Substitutions in a minibinder against a Pelagibacterium exonuclease domain-containing protein

The target was an exonuclease domain-containing protein from an unclassified Pelagibacterium, possibly a single domain of it.

Target sequence: MVLAAPPALRGIERVIVLDTETTGLQSYDKIITLAALCIEGNSLIQRSLYLCFDPRKDSHPQAEAVHGWDNWTTRFQDLFADHADDIHEWMQWGDKLVMHNAQYDMHYLQREMRKSERQPLAHPTFCTMERARGIWRGQKAGLDDCIARIGGKRRAGRHNALEDAFYTASLYLHFNGRHLSVPHVDKWPMPRNYKEPTPRHFRDTPPRSGGRRCFRRGLTGRRALDSSR

Starting binder sequence: MSSAFGMDIEDTFDIDGFKLLVFTTSSGKKEVSIFGDDEDEDEDLHDLFYQKLKSRKISLNDREKIEELFKEVIKEYREKKKQ

Every structure and binding outcome described here was predicted by computation, and none was measured.

In trial 1, our calculations indicated that threonine in place of binder Val32, together with asparagine in place of Phe35, strongly disfavored complex formation. Both positions lay in the binder's third strand, where Val32 had made a backbone hydrogen bond to target Gln26 and Phe35 had rested against target Ser27, Tyr104 and His107. The variant could not be placed reliably on the target. Losing the aromatic ring was a plausible cause, though the substitutions were not separated. The starting design remained the parent sequence.

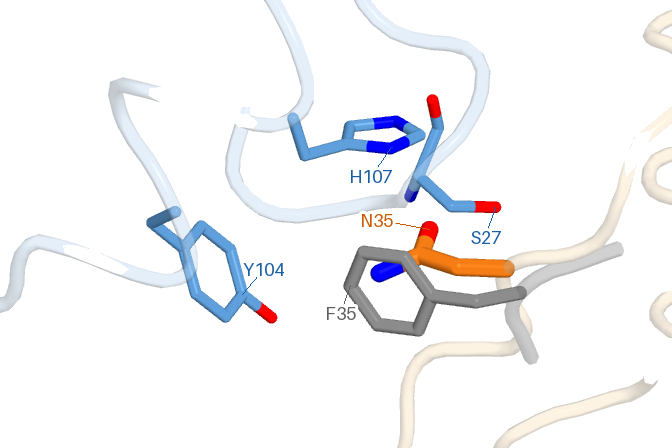
Asparagine in place of binder Phe35, overlaid on the earlier pose beside target Ser27, Tyr104 and His107, with the old side chain gray, the new one orange and target residues blue. Only one of the repeated predictions is pictured each time, with dashes for its possible hydrogen bonds; the description keeps to bonds found in a majority of the models.

In trial 2, introducing aspartate in place of Glu43, in the binder's first helix, was predicted to lower binding. Glutamate had packed against target Tyr28, which the shorter aspartate only grazed. The binder shifted, and its Ile34 lost a backbone hydrogen bond to target Ser27. Keeping the charge without the reach was apparently insufficient, and Glu43 stayed.

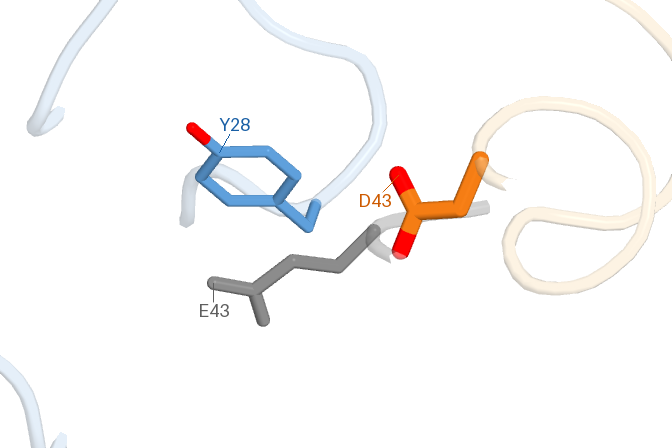
Aspartate in place of binder Glu43, with target Tyr28.

In trial 3, scoring tyrosine in place of binder His46 suggested better binding. This first-helix histidine had hydrogen bonded to target Gln26 and packed against it and Tyr28, whereas tyrosine kept only the Gln26 packing. Elsewhere, binder Asp8 gained contacts with target Lys140 and the Ala141 backbone. The local contacts did not explain the improvement. Tyr46 entered the parent sequence.

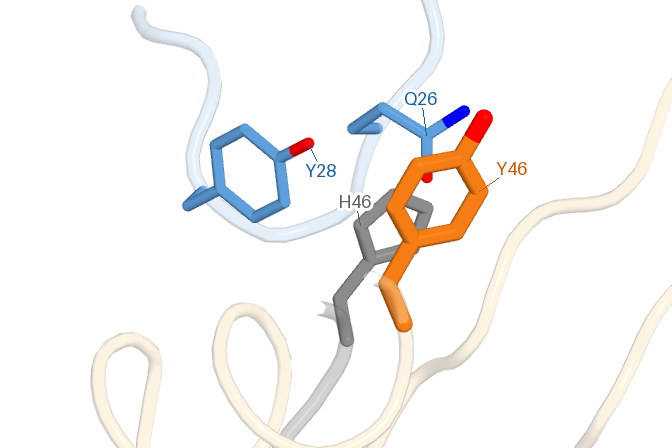
Tyrosine in place of binder His46, with target Gln26 and Tyr28.

In trial 4, model output for leucine in place of binder Ser33 showed severely impaired binding. From the third strand, serine had hydrogen bonded to target Gln26 and the backbone of target Leu25. Leucine packed against target Gln26 and Tyr104 instead, and the binder moved. A bulky side chain with no hydroxyl seemed ill suited to this polar spot, and it was dropped.

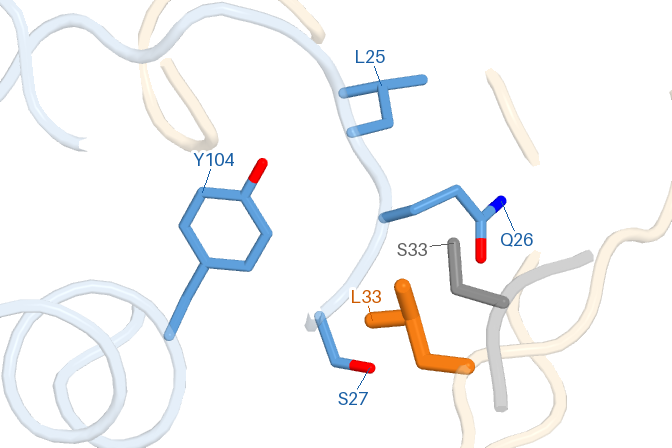
Leucine in place of binder Ser33, with target Leu25, Gln26, Ser27 and Tyr104.

In trial 5, the computed outcome of tyrosine in place of binder Phe5, combined with valine in place of Phe35, was a large loss of binding. Phe5, in the N-terminal loop, had lain against target Leu25, Ala63 and Val66, and Phe35 against target Ser27, Tyr104 and His107. No dependable binding mode emerged. Either a hydroxyl in a nonpolar patch or the missing ring at position 35 could have been responsible. Both phenylalanines were retained.

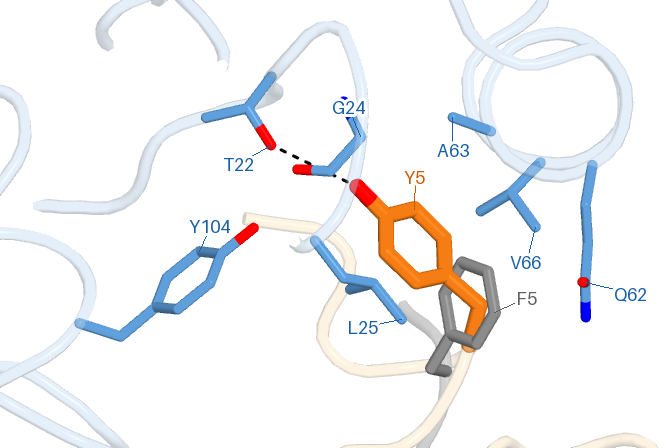
Tyrosine in place of binder Phe5, with target Leu25, Gln62, Ala63 and Val66.

In trial 6, with glutamate in place of binder Asp42, the predicted grip on the target tightened greatly. In the parent sequence, this first-helix aspartate had hydrogen bonded to and packed against target Ser27. Glutamate did the same, and added packing on target Tyr28, a hydrogen bond to its backbone and a salt bridge with target Arg111. The extra methylene probably let the carboxylate reach these partners together. Binder Leu21 also settled against target Tyr104. Glu42 was carried forward.

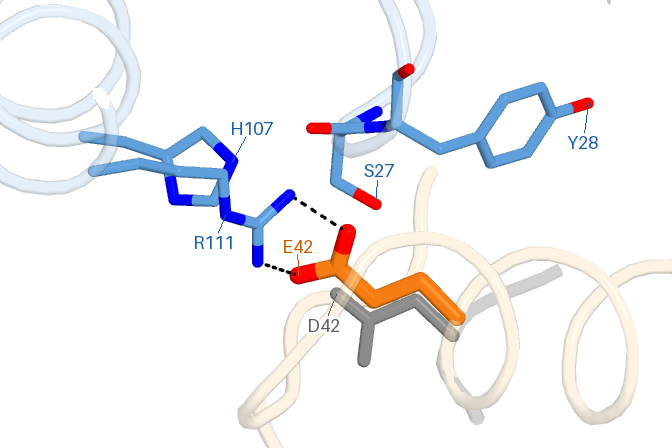
Glutamate in place of binder Asp42, with the old binder overlaid on the new pose beside target Ser27, Tyr28, His107 and Arg111.

In trial 7, our calculations indicated that isoleucine in place of binder Leu21 was essentially neutral toward complex formation. Leucine, in the second strand, had packed against target Gln103 and Tyr104, while isoleucine only brushed them. Close packing here appeared to matter little. The parent sequence kept Leu21.

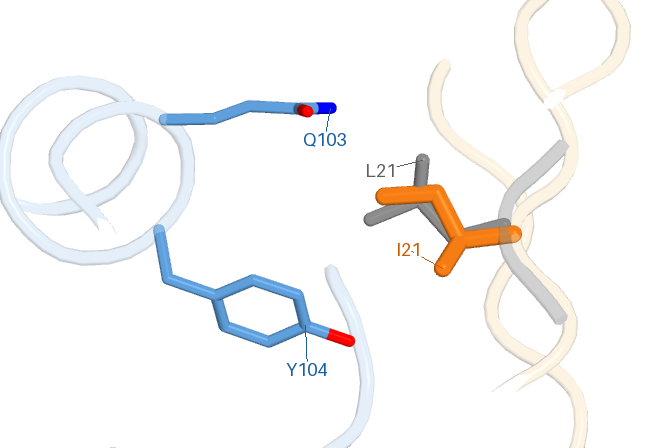
Isoleucine in place of binder Leu21, with target Gln103 and Tyr104.

In trial 8, introducing glutamine in place of binder Glu43 and lysine in place of Tyr46 was predicted to lower binding sharply. Both original residues had packed against target Tyr28, and Tyr46 also against target Gln26. Glutamine made no lasting contact, and lysine only hydrogen bonded to Gln26. The binder shifted, breaking the salt bridge between its Asp8 and target Arg133. Uncovering Tyr28 may have loosened the helix, but neither substitution could be blamed alone, and neither was kept.

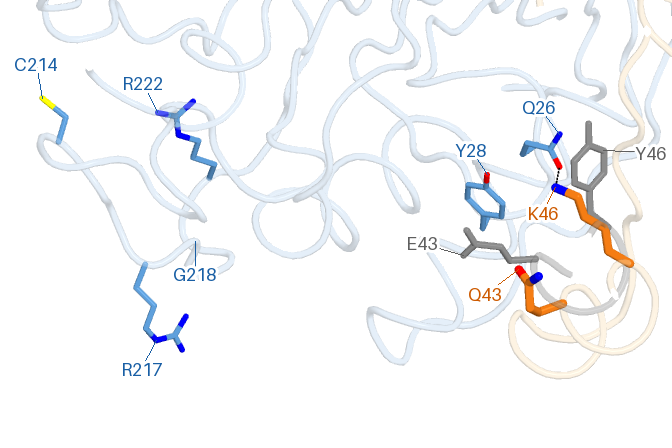
Glutamine in place of binder Glu43 and lysine in place of Tyr46, with target Gln26, Tyr28, Arg217 and Arg222.

In trial 9, scoring valine in place of binder Ser3, with aspartate in place of Glu42, suggested much poorer binding. In the N-terminal loop, serine had scarcely met target Asp19, whereas valine packed against target Leu143 and Asp164. Aspartate held on to target Ser27 but gave up Tyr28 and Arg111. Given trial 6, the shorter acid was the likelier cause, and valine's own effect remained unknown. The parent sequence was unchanged.

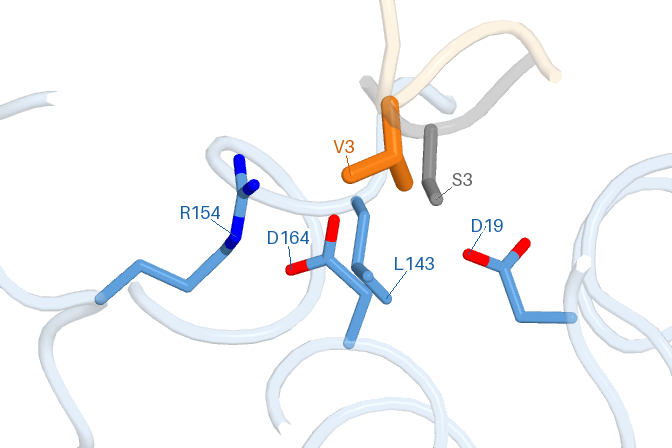
Valine in place of binder Ser3, with target Asp19, Leu143, Arg154 and Asp164.

In trial 10, model output for glutamate in place of binder Asp47 showed practically unaltered binding. Neither residue at this first-helix position made persistent contact with the target, so the added length presumably had nothing to engage. Asp47 stayed.

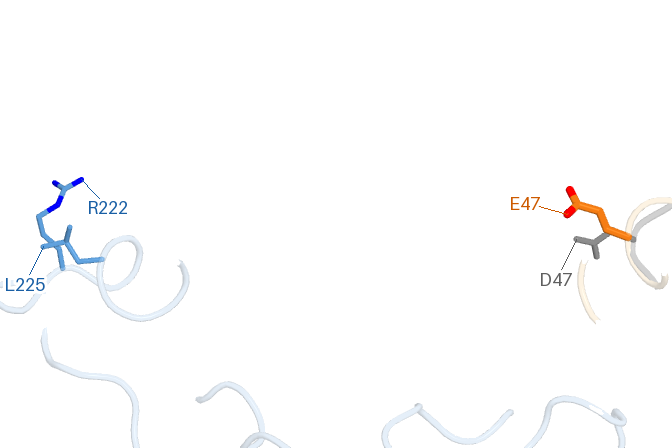
Glutamate in place of binder Asp47, with target Arg222 and Leu225.

In trial 11, the predicted outcome of histidine in place of binder Glu43 was a loss of binding. Histidine packed against target Tyr28 as glutamate had, but neighboring binder Glu42 lost its hydrogen bond to the Tyr28 backbone. Taken with the aspartate and glutamine variants, this suggested that both length and negative charge mattered at position 43. Glutamate was retained.

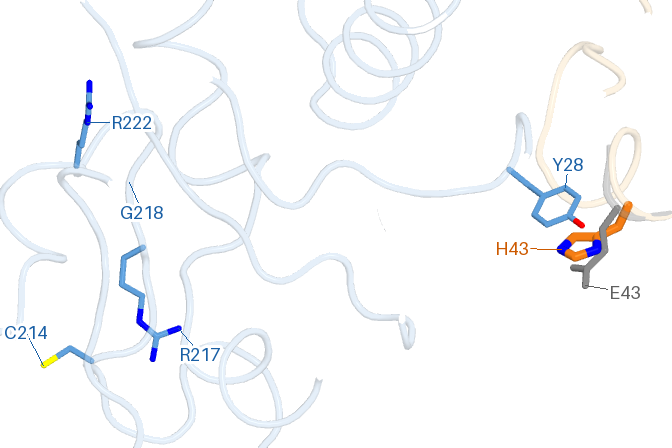
Histidine in place of binder Glu43, with target Tyr28, Arg217 and Arg222.

In trial 12, with leucine in place of binder Glu42, the modelled grip on the target loosened drastically, and no trustworthy arrangement of the complex was found. Leucine could supply neither glutamate's hydrogen bonds to target Ser27 and Tyr28 nor its salt bridge with target Arg111. Since aspartate had also fared worse, the site seemed to need a carboxylate on a long side chain. Glu42 remained.

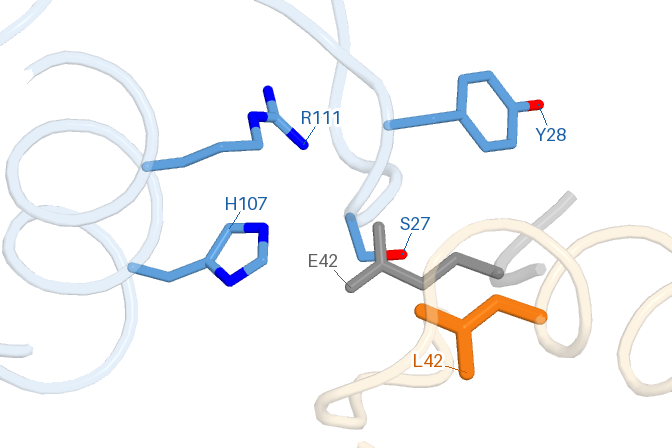
Leucine in place of binder Glu42, with target Ser27, Tyr28, His107 and Arg111.

In trial 13, our calculations indicated that leucine in place of binder Glu39 heavily disfavored complex formation. This first-helix glutamate had formed salt bridges with target Lys30 and Lys115 while packing against target Tyr28 and Arg111. The variant's position on the target was uncertain, plausibly because a hydrocarbon side chain left those lysines without a partner. It was discarded.

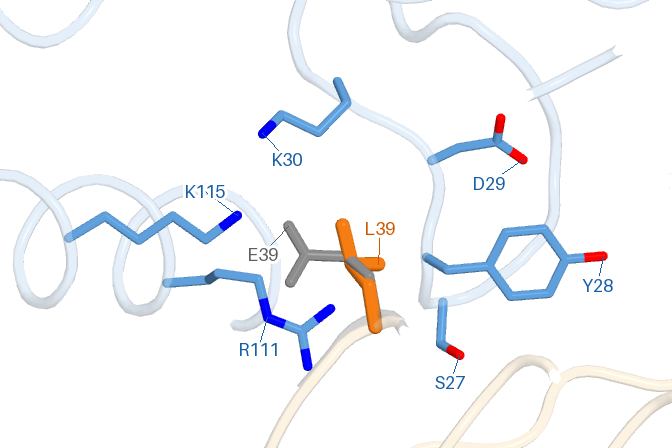
Leucine in place of binder Glu39, overlaid on the earlier pose beside target Tyr28, Lys30, Arg111 and Lys115.

In trial 14, introducing threonine in place of binder Glu10 was predicted to leave binding about intact. Glutamate, in the first strand, had only skimmed target Arg133, and threonine made no regular contact. Binder Asp37 lost a backbone hydrogen bond to target Arg114 without evident cost. Position 10 looked peripheral, and the parent sequence stood.

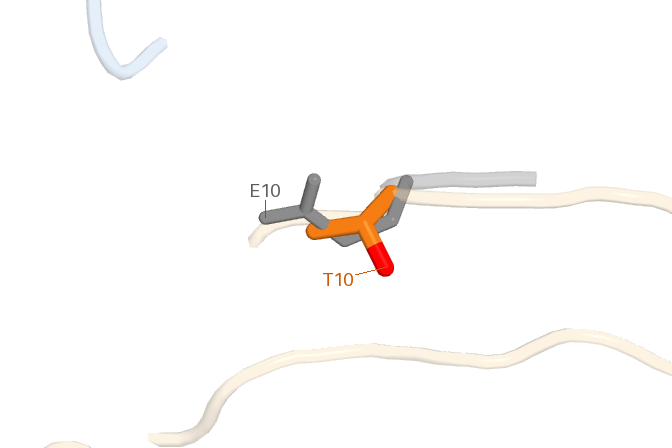
Threonine in place of binder Glu10, with no target residue near enough to be drawn.

In trial 15, scoring glutamine in place of binder Ile9 suggested largely unchanged binding. Isoleucine, also in the first strand, had made a backbone hydrogen bond to target Arg133, while glutamine lightly touched target Gln103 and Arg133. That bond appeared dispensable, but glutamine offered no advantage and was not adopted.

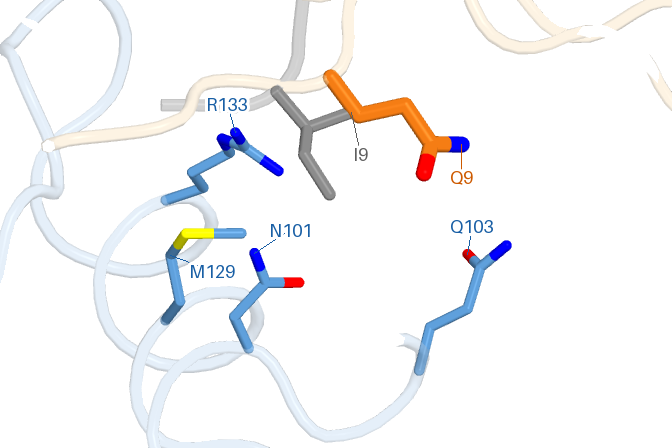
Glutamine in place of binder Ile9, with target Asn101, Gln103, Met129 and Arg133.

In trial 16, model output for leucine in place of binder Thr25, together with threonine in place of Ser33, showed improved binding. In the second strand, Thr25 had hardly reached target Leu25, and the new leucine packed against it. Ser33 had by now been hydrogen bonding to target Tyr104 and the Ser27 backbone. Threonine kept the Ser27 bond and exchanged the Tyr104 bond for hydrogen bonding and packing with target Gln26. Unlike leucine in trial 4, it added a little bulk while preserving the hydroxyl. Either substitution or both may have helped, and both joined the parent sequence.

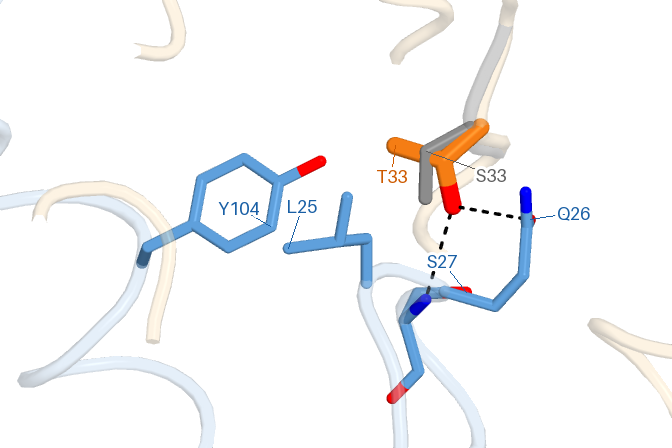
Threonine in place of binder Ser33, with target Leu25, Gln26, Ser27 and Tyr104.

In trial 17, the computed outcome of proline in place of binder Ser2, combined with asparagine in place of Asp8, was a loss of binding. Serine, in the N-terminal loop, had made only glancing contacts, whereas proline packed against target Asn101 and Tyr104. In the first strand, asparagine kept aspartate's hydrogen bond to the target Ala141 backbone and added contacts with target Lys140 and Gly142, but lost the salt bridge with target Arg133. The missing charge may have outweighed the new contacts, although an effect of proline could not be excluded. Neither was kept.

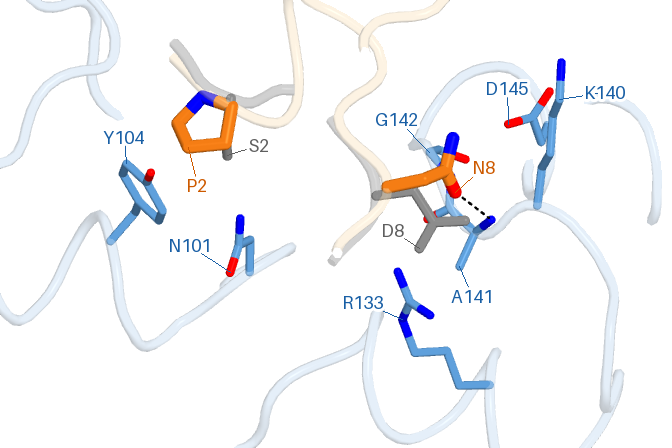
Proline in place of binder Ser2 and asparagine in place of Asp8, with target Asn101, Tyr104, Arg133, Lys140, Ala141 and Gly142.

The best design overall was the parent sequence from trial 16, carrying Leu25, Thr33, Glu42 and Tyr46. It was predicted to bind far better than the starting design, with a confidently modelled interface.

Final binder sequence: MSSAFGMDIEDTFDIDGFKLLVFTLSSGKKEVTIFGDDEDEEEDLYDLFYQKLKSRKISLNDREKIEELFKEVIKEYREKKKQ

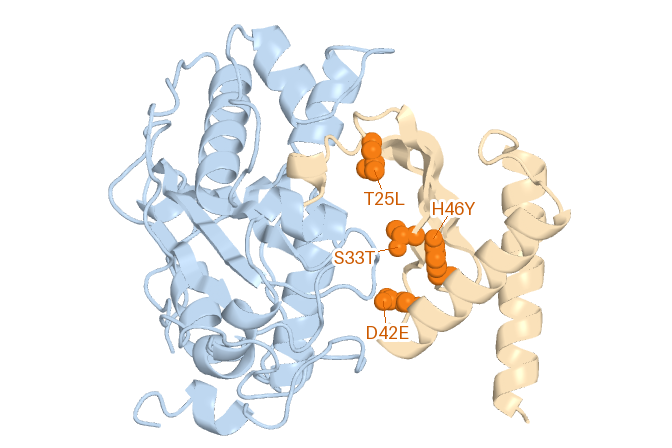
The whole final complex, with the target pale blue, the binder pale orange and the side chains that differ from the start as orange spheres.

Overall, the predictions favored a binder that gripped the target loop from Leu25 to Lys30 with both a strand and a helix. On the helix, they favored glutamate at binder position 39 for target Lys30 and Lys115, at 42 for target Ser27, Tyr28 and Arg111, and at 43 against target Tyr28, with tyrosine at 46 over target Gln26 and Tyr28. On the third strand, they favored backbone hydrogen bonds from positions 32 and 34 and a small hydroxyl-bearing side chain at 33.

Binder Met1, Phe5, Met7, Phe23 and Leu25 formed a nonpolar cover over target Leu25, while Phe35 lay against target Tyr104 and His107 and Asp8 paired with target Arg133. The support for Phe5, Asp8, Leu25 and Phe35 came only from paired substitutions and was less certain. Binder positions 9, 10, 21 and 47 tolerated the replacements tried. The predictions argued against shortening the acids at 42 and 43, removing the charge at 39, 42 or 43, and placing a bulky hydrophobic residue at 33.